Tuning a nanobody against a LuxR-related regulator

The target was a LuxR C-terminal-related transcriptional regulator from Atopobiaceae, or possibly one domain of it.

Target sequence: MTLPGASRRAWGGEDGAAFGGGLPRPSGSSREEALDTYIEKLGLTAREAEVCGLLLSTDLGVQEIADEIFISRRVAQRHIAAIYEKAEVTTRLGLYRDFVAWFDEGAN

Starting nanobody, numbered sequentially along the chain: EVQLQASGGGLVQAGGSLRLSCAASRSSGRIIYTGWYRQAPGKQRELVASILRNGNTDYPDSVKGRFAISRDNAENTVYLQMNSLKPEDTAVYYCNTLDSRGRRFWGQGTQVTVSS

Structure prediction before any mutation:
Amino acid sequence: MTLPGASRRAWGGEDGAAFGGGLPRPSGSSREEALDTYIEKLGLTAREAEVCGLLLSTDLGVQEIADEIFISRRVAQRHIAAIYEKAEVTTRLGLYRDFVAWFDEGAN
Amino acid sequence: EVQLQASGGGLVQAGGSLRLSCAASRSSGRIIYTGWYRQAPGKQRELVASILRNGNTDYPDSVKGRFAISRDNAENTVYLQMNSLKPEDTAVYYCNTLDSRGRRFWGQGTQVTVSS
Repeated sequence: MTLPGASRRAWGGEDGAAFGGGLPRPSGSSREEALDTYIEKLGLTAREAEVCGLLLSTDLGVQEIADEIFISRRVAQRHIAAIYEKAEVTTRLGLYRDFVAWFDEGAN
Repeated sequence: EVQLQASGGGLVQAGGSLRLSCAASRSSGRIIYTGWYRQAPGKQRELVASILRNGNTDYPDSVKGRFAISRDNAENTVYLQMNSLKPEDTAVYYCNTLDSRGRRFWGQGTQVTVSS
């Protein structure tokens, strides 16, 4: 994989991932925009985004989330499963940790 | 504090059109999701349209092709264009927002009545 840059010093900086390995900071670089950019990063549908927001910002359980947005528990569980699959996590704590990592990368 | 103003309801004959609006007064966070819900007497509230800040929309089959949600980029206002209205669309319509901090807000309802 060849990349431009590192220029006249040919000592591997251009082939390495050192400067190109991190994700760019999210636009705005603020806590208030972190959820928006996280939703976009995951490619969530509008309904999944609504559920994701509740998962990350409240302590509501699955039935309570279902009640809040007027769907069945089974439908809520399907949205949650899709979110977990897209985020490559298996638990709500995992999702929260992935979100925090995303936010921290934006701050770095 | 965020205050949502839902308006545009009224009485219309079947086949007619109405445009609802949902305006947010102010928010400490960006609004990332807006949903329109409706509730007919004796029925459970249901989603009829939603839009993300990035423009992605979602509609149930019952209104797909007849309803269109849109966002005014210059204002904190979301619109629901309802065309080809049917008597079964009669309900109180509510808007709901989710901001970038994960806070949810509901507007007051606006009545839509479609006469046959």

All structures and effects on binding here were computed, and none was measured experimentally.

In round 1, the binder with Ser100Tyr was predicted to bind less avidly than the running best, at this point the starting design. Ser100, in CDR3, had rested against the target's Glu32 and hydrogen-bonded to its backbone. The tyrosine variant had no reliable bound structure, so perhaps the ring was hard to fit among these neighbors.

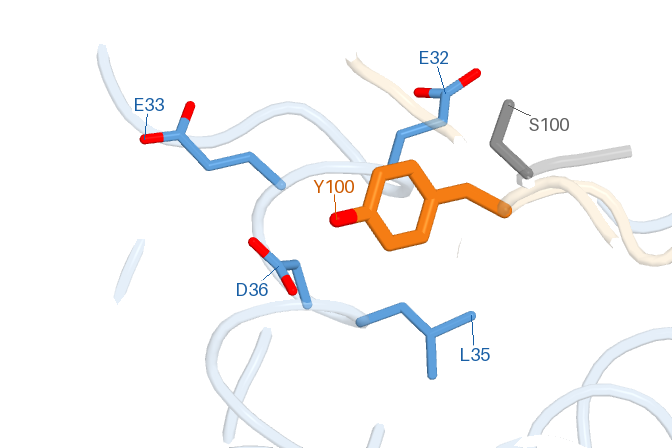
Ser100Tyr near target Glu32, Leu35 and Asp36, with the old side chain in gray, the new one in orange and target residues in blue. In every panel, a dashed line is a polar contact in that particular model; the text counts only contacts that most of the models share.

The Ser100Ala variant of round 2 was computed to bind about as well as the running best. Alanine still lay against the target's Glu32 but gave up the hydrogen bond. Its backbone bonded to target Ser57, a role the binder's Gly102 lost. The serine hydroxyl seemed dispensable, but with no gain, serine stayed.

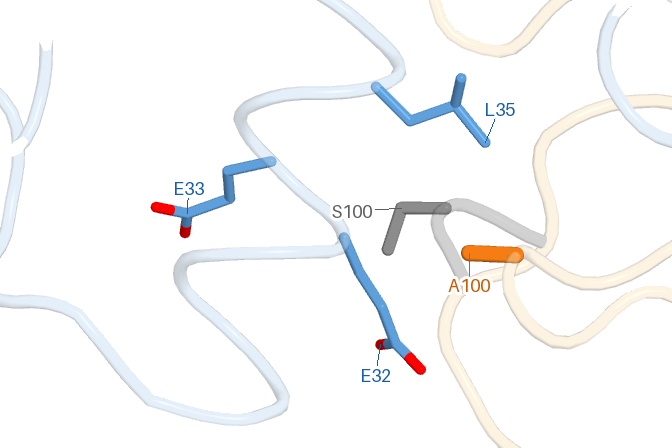
Ser100Ala beside target Glu32, Glu33 and Leu35.

For Ser28Trp, in round 3, the prediction was severely impaired binding. This CDR1 serine had only grazed the target's Glu32, and the variant could not be placed on the target with confidence. Such a slight contact hardly explained the loss, though the bulky indole may have disturbed the loop.

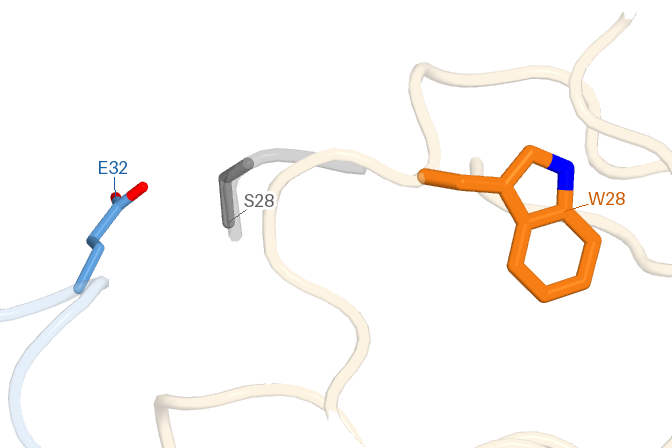
Ser28Trp overlaid on the earlier design's pose, near target Glu32.

With Gly29Ala in place for round 4, the modeled binder roughly matched the running best. The CDR1 glycine had no lasting contact, and the added methyl merely brushed the target's Glu32. The binder's Arg30 gained packing against that glutamate, while Ser100 lost its hydrogen bond to it. Glycine was retained.

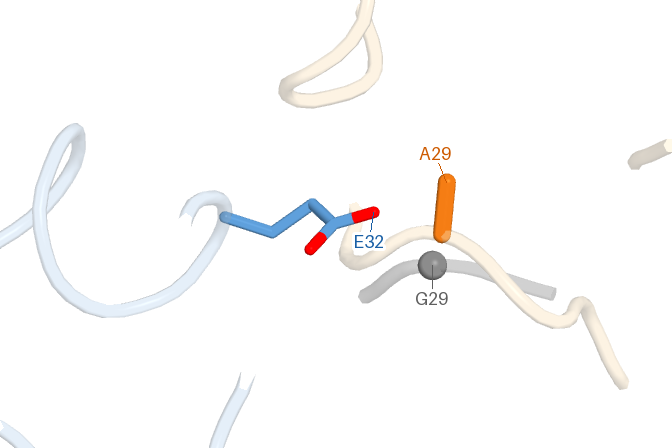
Gly29Ala next to target Glu32.

Making Gly29Ser in round 5 left predicted binding about where it was. Serine, like alanine, just skimmed the target's Glu32. The position apparently tolerated small side chains without profiting from them, and the starting design remained the running best.

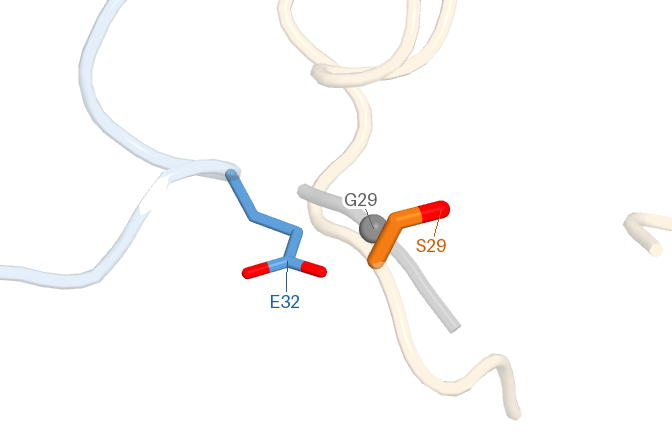
Gly29Ser next to target Glu32.

Round 6 examined Ile32Glu, and the computed result was a large loss relative to the running best. The binder's Ile32, in CDR1, had packed against Leu35 and Asp36 on a target helix. With glutamate, no dependable pose emerged. A carboxylate was probably a poor partner for the greasy leucine and was likely repelled by the aspartate.

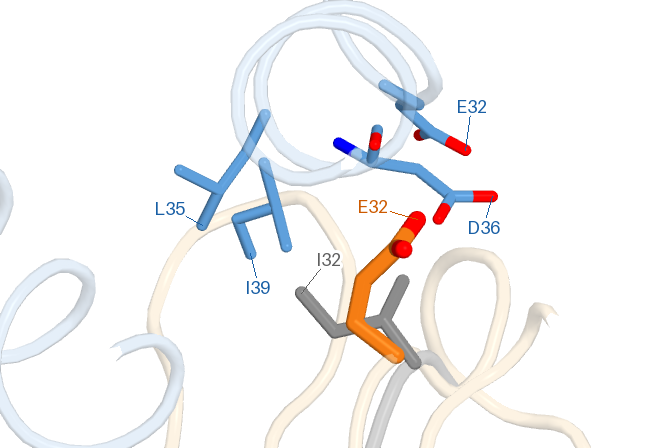
Ile32Glu overlaid on the earlier design's pose, with target Glu32, Leu35, Asp36 and Ile39.

In round 7, the binder with Leu52Phe was expected to bind far less avidly than the running best. Leu52, in CDR2, had sat on the target's Ala46 and Ala49, and the variant found no convincing binding mode. Alanines let a partner come close to the helix backbone, which may have left too little room for a rigid ring.

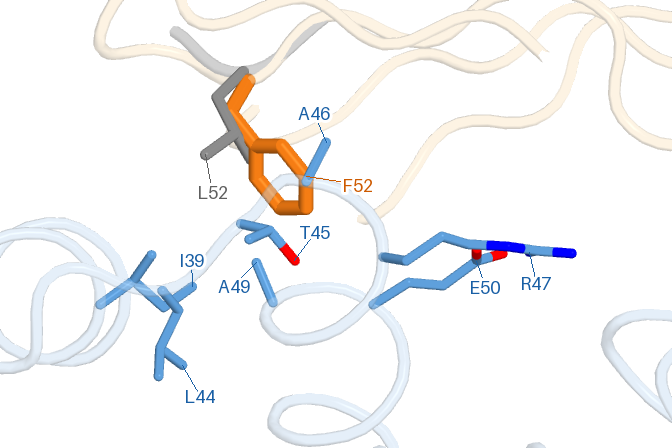
Leu52Phe overlaid on the earlier design's pose, near target Leu44, Ala46 and Ala49.

Round 8's Leu52Ile variant was a stronger predicted binder than the running best. Isoleucine covered the same alanines with the same volume, but branches closer to the backbone. Elsewhere, the binder's Asn56 gained a hydrogen bond to the backbone of target Leu44, Leu98 settled against target Glu50, and Arg30 against target Glu32. Some contacts of the binder's Ile32, Ser100 and Gly102 dropped away. The new shape may have reseated the binder more favorably, and Ile52 was carried forward.

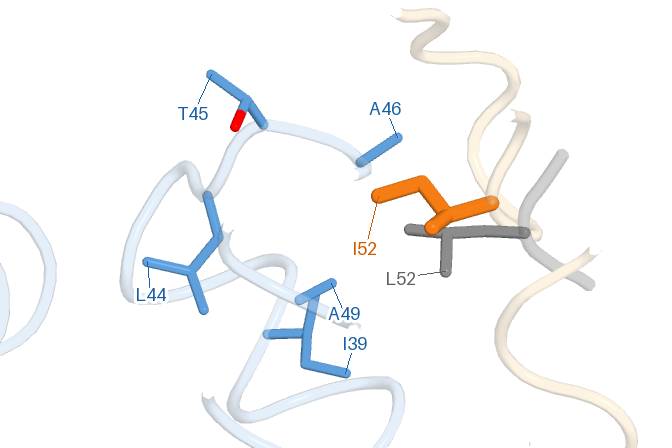
Leu52Ile against target Ala46 and Ala49, with Leu44 nearby.

The prediction for Tyr33Trp in round 9 was improved binding. The CDR1 tyrosine had leaned on the target's Ala46 and Glu50, hydrogen-bonding to the latter. Tryptophan kept the packing on Glu50 and bonded to the backbone of Ala46 instead. An indole offers both a broad face and an NH donor, and anchoring to a backbone rather than a mobile side chain plausibly helped. Trp33 joined the running best.

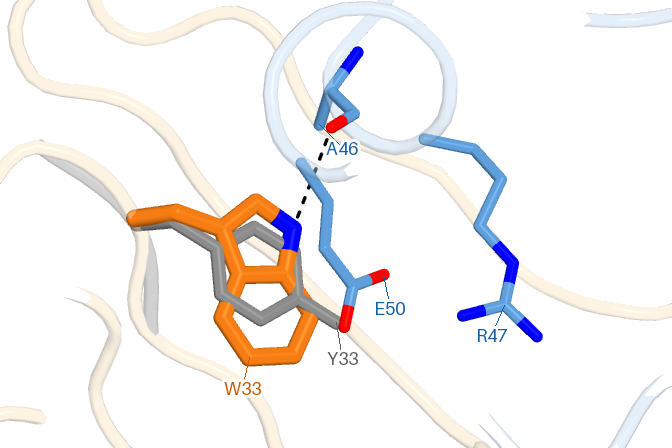
Tyr33Trp with target Ala46, Arg47 and Glu50.

With Arg104Lys in round 10, the binder was predicted to outbind the running best. The CDR3 arginine had formed salt bridges with the target's Glu50 and Glu68. Lysine kept the bridge to Glu50 and still packed against Glu68, though without pairing with its charge. A lost salt bridge does not account for a gain, so the reason remained unclear. Lys104, still a positive charge among acidic residues, was kept.

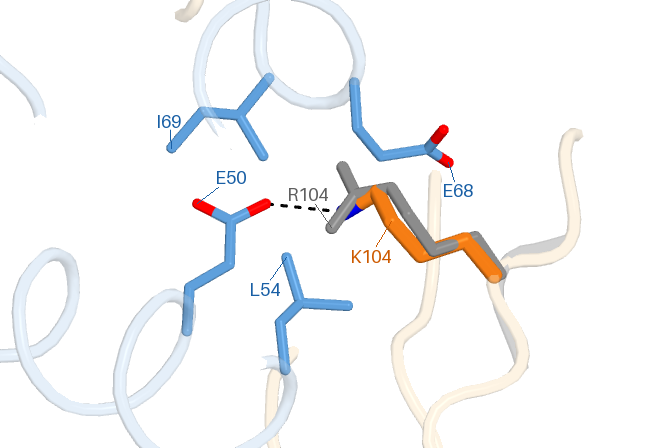
Arg104Lys near target Glu50, Leu54 and Glu68.

Making Ser100Tyr in round 11, now alongside Ile52, Trp33 and Lys104, sent predicted binding down. In this background, serine had packed on the target's Glu32 and made backbone hydrogen bonds to Arg31 and Ser57. Tyrosine lost the Arg31 bond and found no new partner for its ring, although the binder's Arg30 gained a salt bridge to target Glu32. The extra bulk seemed to buy nothing, and serine stayed.

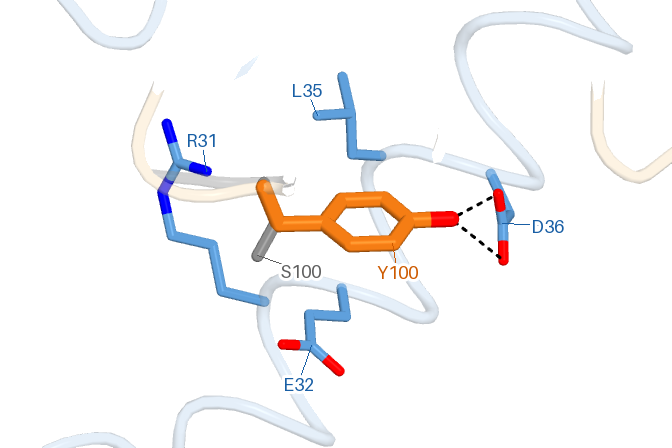
Ser100Tyr with target Arg31, Glu32, Leu35 and Asp36.

Round 12 looked at Ser28Asn, and the computed result was near parity with the running best. Asparagine, like serine, made only glancing contact with the target's Glu32. This peripheral spot seemed to accept a modest polar residue where it had not accepted tryptophan. The mutation was not kept.

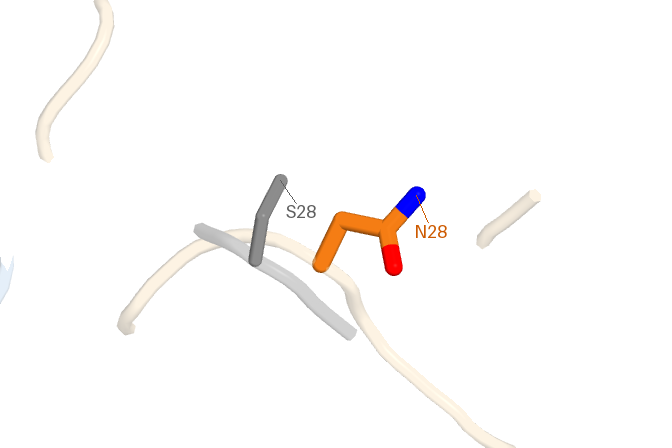
Ser28Asn, with no target residue close enough to be drawn.

In round 13, the binder with Ile52Arg, Arg53Tyr and Leu98Ile was predicted to bind far less avidly than the running best. Ile52 had covered the target's Ala46 and Ala49, its CDR2 neighbor Arg53 had formed a salt bridge with target Asp36, and Leu98 in CDR3 had nestled against target Glu50, Gly53 and Leu54. The variant yielded no trustworthy complex. Putting a long, charged residue on the alanines, removing the salt bridge or reshaping the CDR3 packing could each have hurt, and the blame could not be divided.

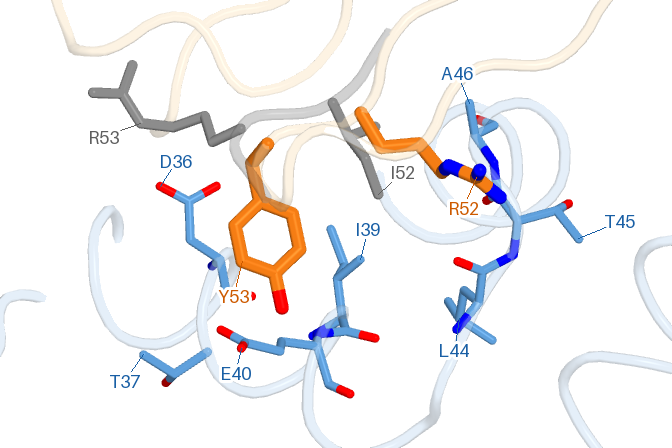
Ile52Arg and Arg53Tyr overlaid on the earlier design's pose, near target Asp36, Ile39 and Ala46.

The Ile32Asn variant of round 14 was a much weaker predicted binder than the running best. Where isoleucine had packed on the target's Leu35 and Asp36, asparagine only brushed those residues and Glu32. Since a neutral amide fared badly too, the earlier loss with glutamate was probably about more than charge. The position seemed to need a nonpolar side chain.

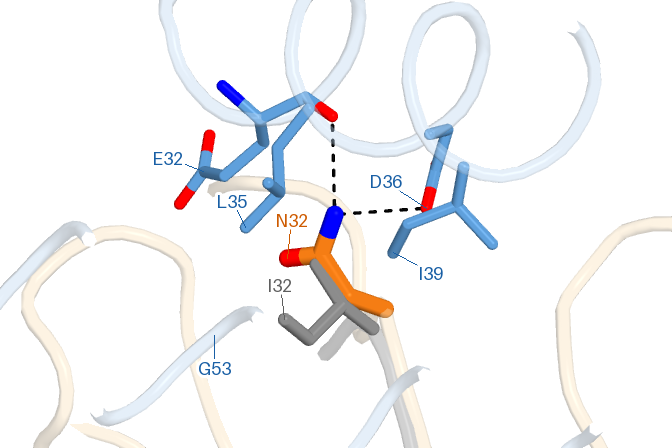
Ile32Asn near target Glu32, Leu35 and Asp36.

For round 15's combination of Ile32Leu, Ser100Tyr and Arg101Ser, the prediction was improved binding. The binder's residue 32 moved from the target's Leu35 and Asp36 to Ile39. Tyr100 now packed against Leu35 and Asp36 as well as target Glu32, hydrogen-bonded to Asp36, and preserved the backbone bonds to Arg31 and Ser57. Residue 101 in CDR3 only grazed target Ser57, before and after. Elsewhere, the binder's Arg30 gained a salt bridge to target Glu32, while Tyr37 lost its hydrogen bond to target Glu50 and Leu98 its contact with target Gly53.

Tyrosine alone had lowered predicted binding in both earlier attempts, so it apparently depended on its company. Leucine may have vacated the surface the ring needed, but neither Ile32Leu nor Arg101Ser was tested separately. All three mutations were carried forward.

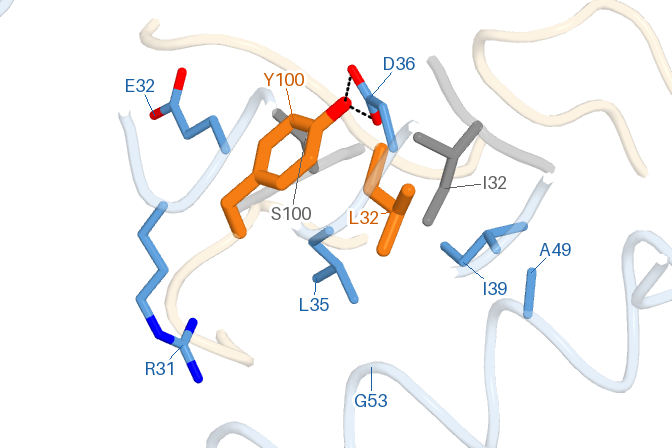
Ser100Tyr and Ile32Leu with target Arg31, Glu32, Leu35, Asp36 and Ile39.

With Ile52Trp in round 16, the modeled binder fell far short of the running best. Isoleucine had fitted against the target's Ala46 and Ala49, whereas tryptophan gave no credible pose. Together with the phenylalanine result, this suggested a space too tight for aromatic rings.

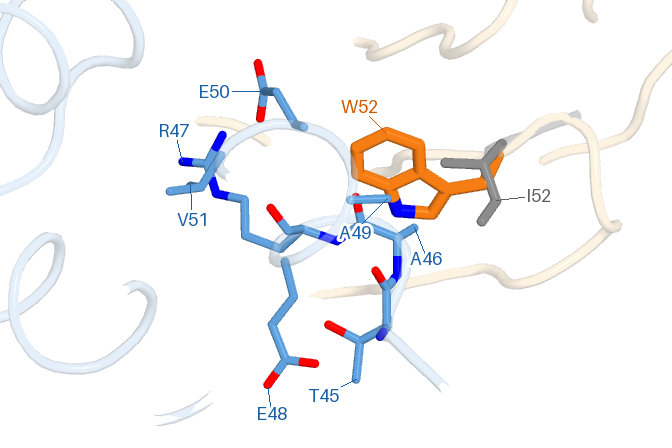
Ile52Trp overlaid on the earlier design's pose, near target Ala46, Ala49 and Glu50.

The best design overall came from round 15 and carried Ile32Leu, Tyr33Trp, Leu52Ile, Ser100Tyr, Arg101Ser and Arg104Lys. It had a confidently modeled interface and was predicted to bind far better than the starting nanobody.

Final sequence: EVQLQASGGGLVQAGGSLRLSCAASRSSGRILWTGWYRQAPGKQRELVASIIRNGNTDYPDSVKGRFAISRDNAENTVYLQMNSLKPEDTAVYYCNTLDYSGRKFWGQGTQVTVSS

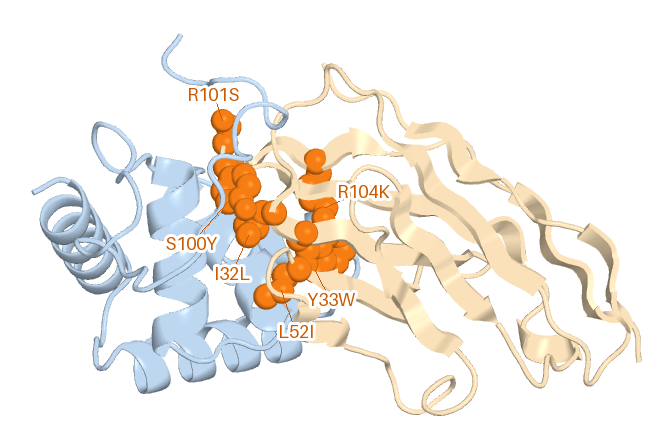
The final complex, with the target in pale blue, the binder in pale orange and the side chains that differ from the start as orange spheres.

For this target, the predictions favored aliphatic side chains at two binder positions: isoleucine at 52 on the target's Ala46 and Ala49, and leucine or isoleucine at 32 on the helix bearing Leu35 and Ile39. They favored tryptophan at 33, bonded to the Ala46 backbone, and lysine at 104, paired with Glu50. Tyrosine at 100, covering Leu35 and Asp36, was favored only in combination with Leu32 and Ser101.

Around these, the binder's Arg30 paired with target Glu32, Leu98 packed on target Glu50 and Leu54, and Asn56 and Asp58 bonded to the target backbone between Leu44 and Arg47. The unmutated framework contributed too, with Tyr37, Arg45 and Trp106 gathered on target Phe70, and Leu47 against target Arg47. The predictions argued against aromatic rings at 52, polar or acidic residues at 32 and tryptophan at 28, while small substitutions at 28 and 29 made little difference.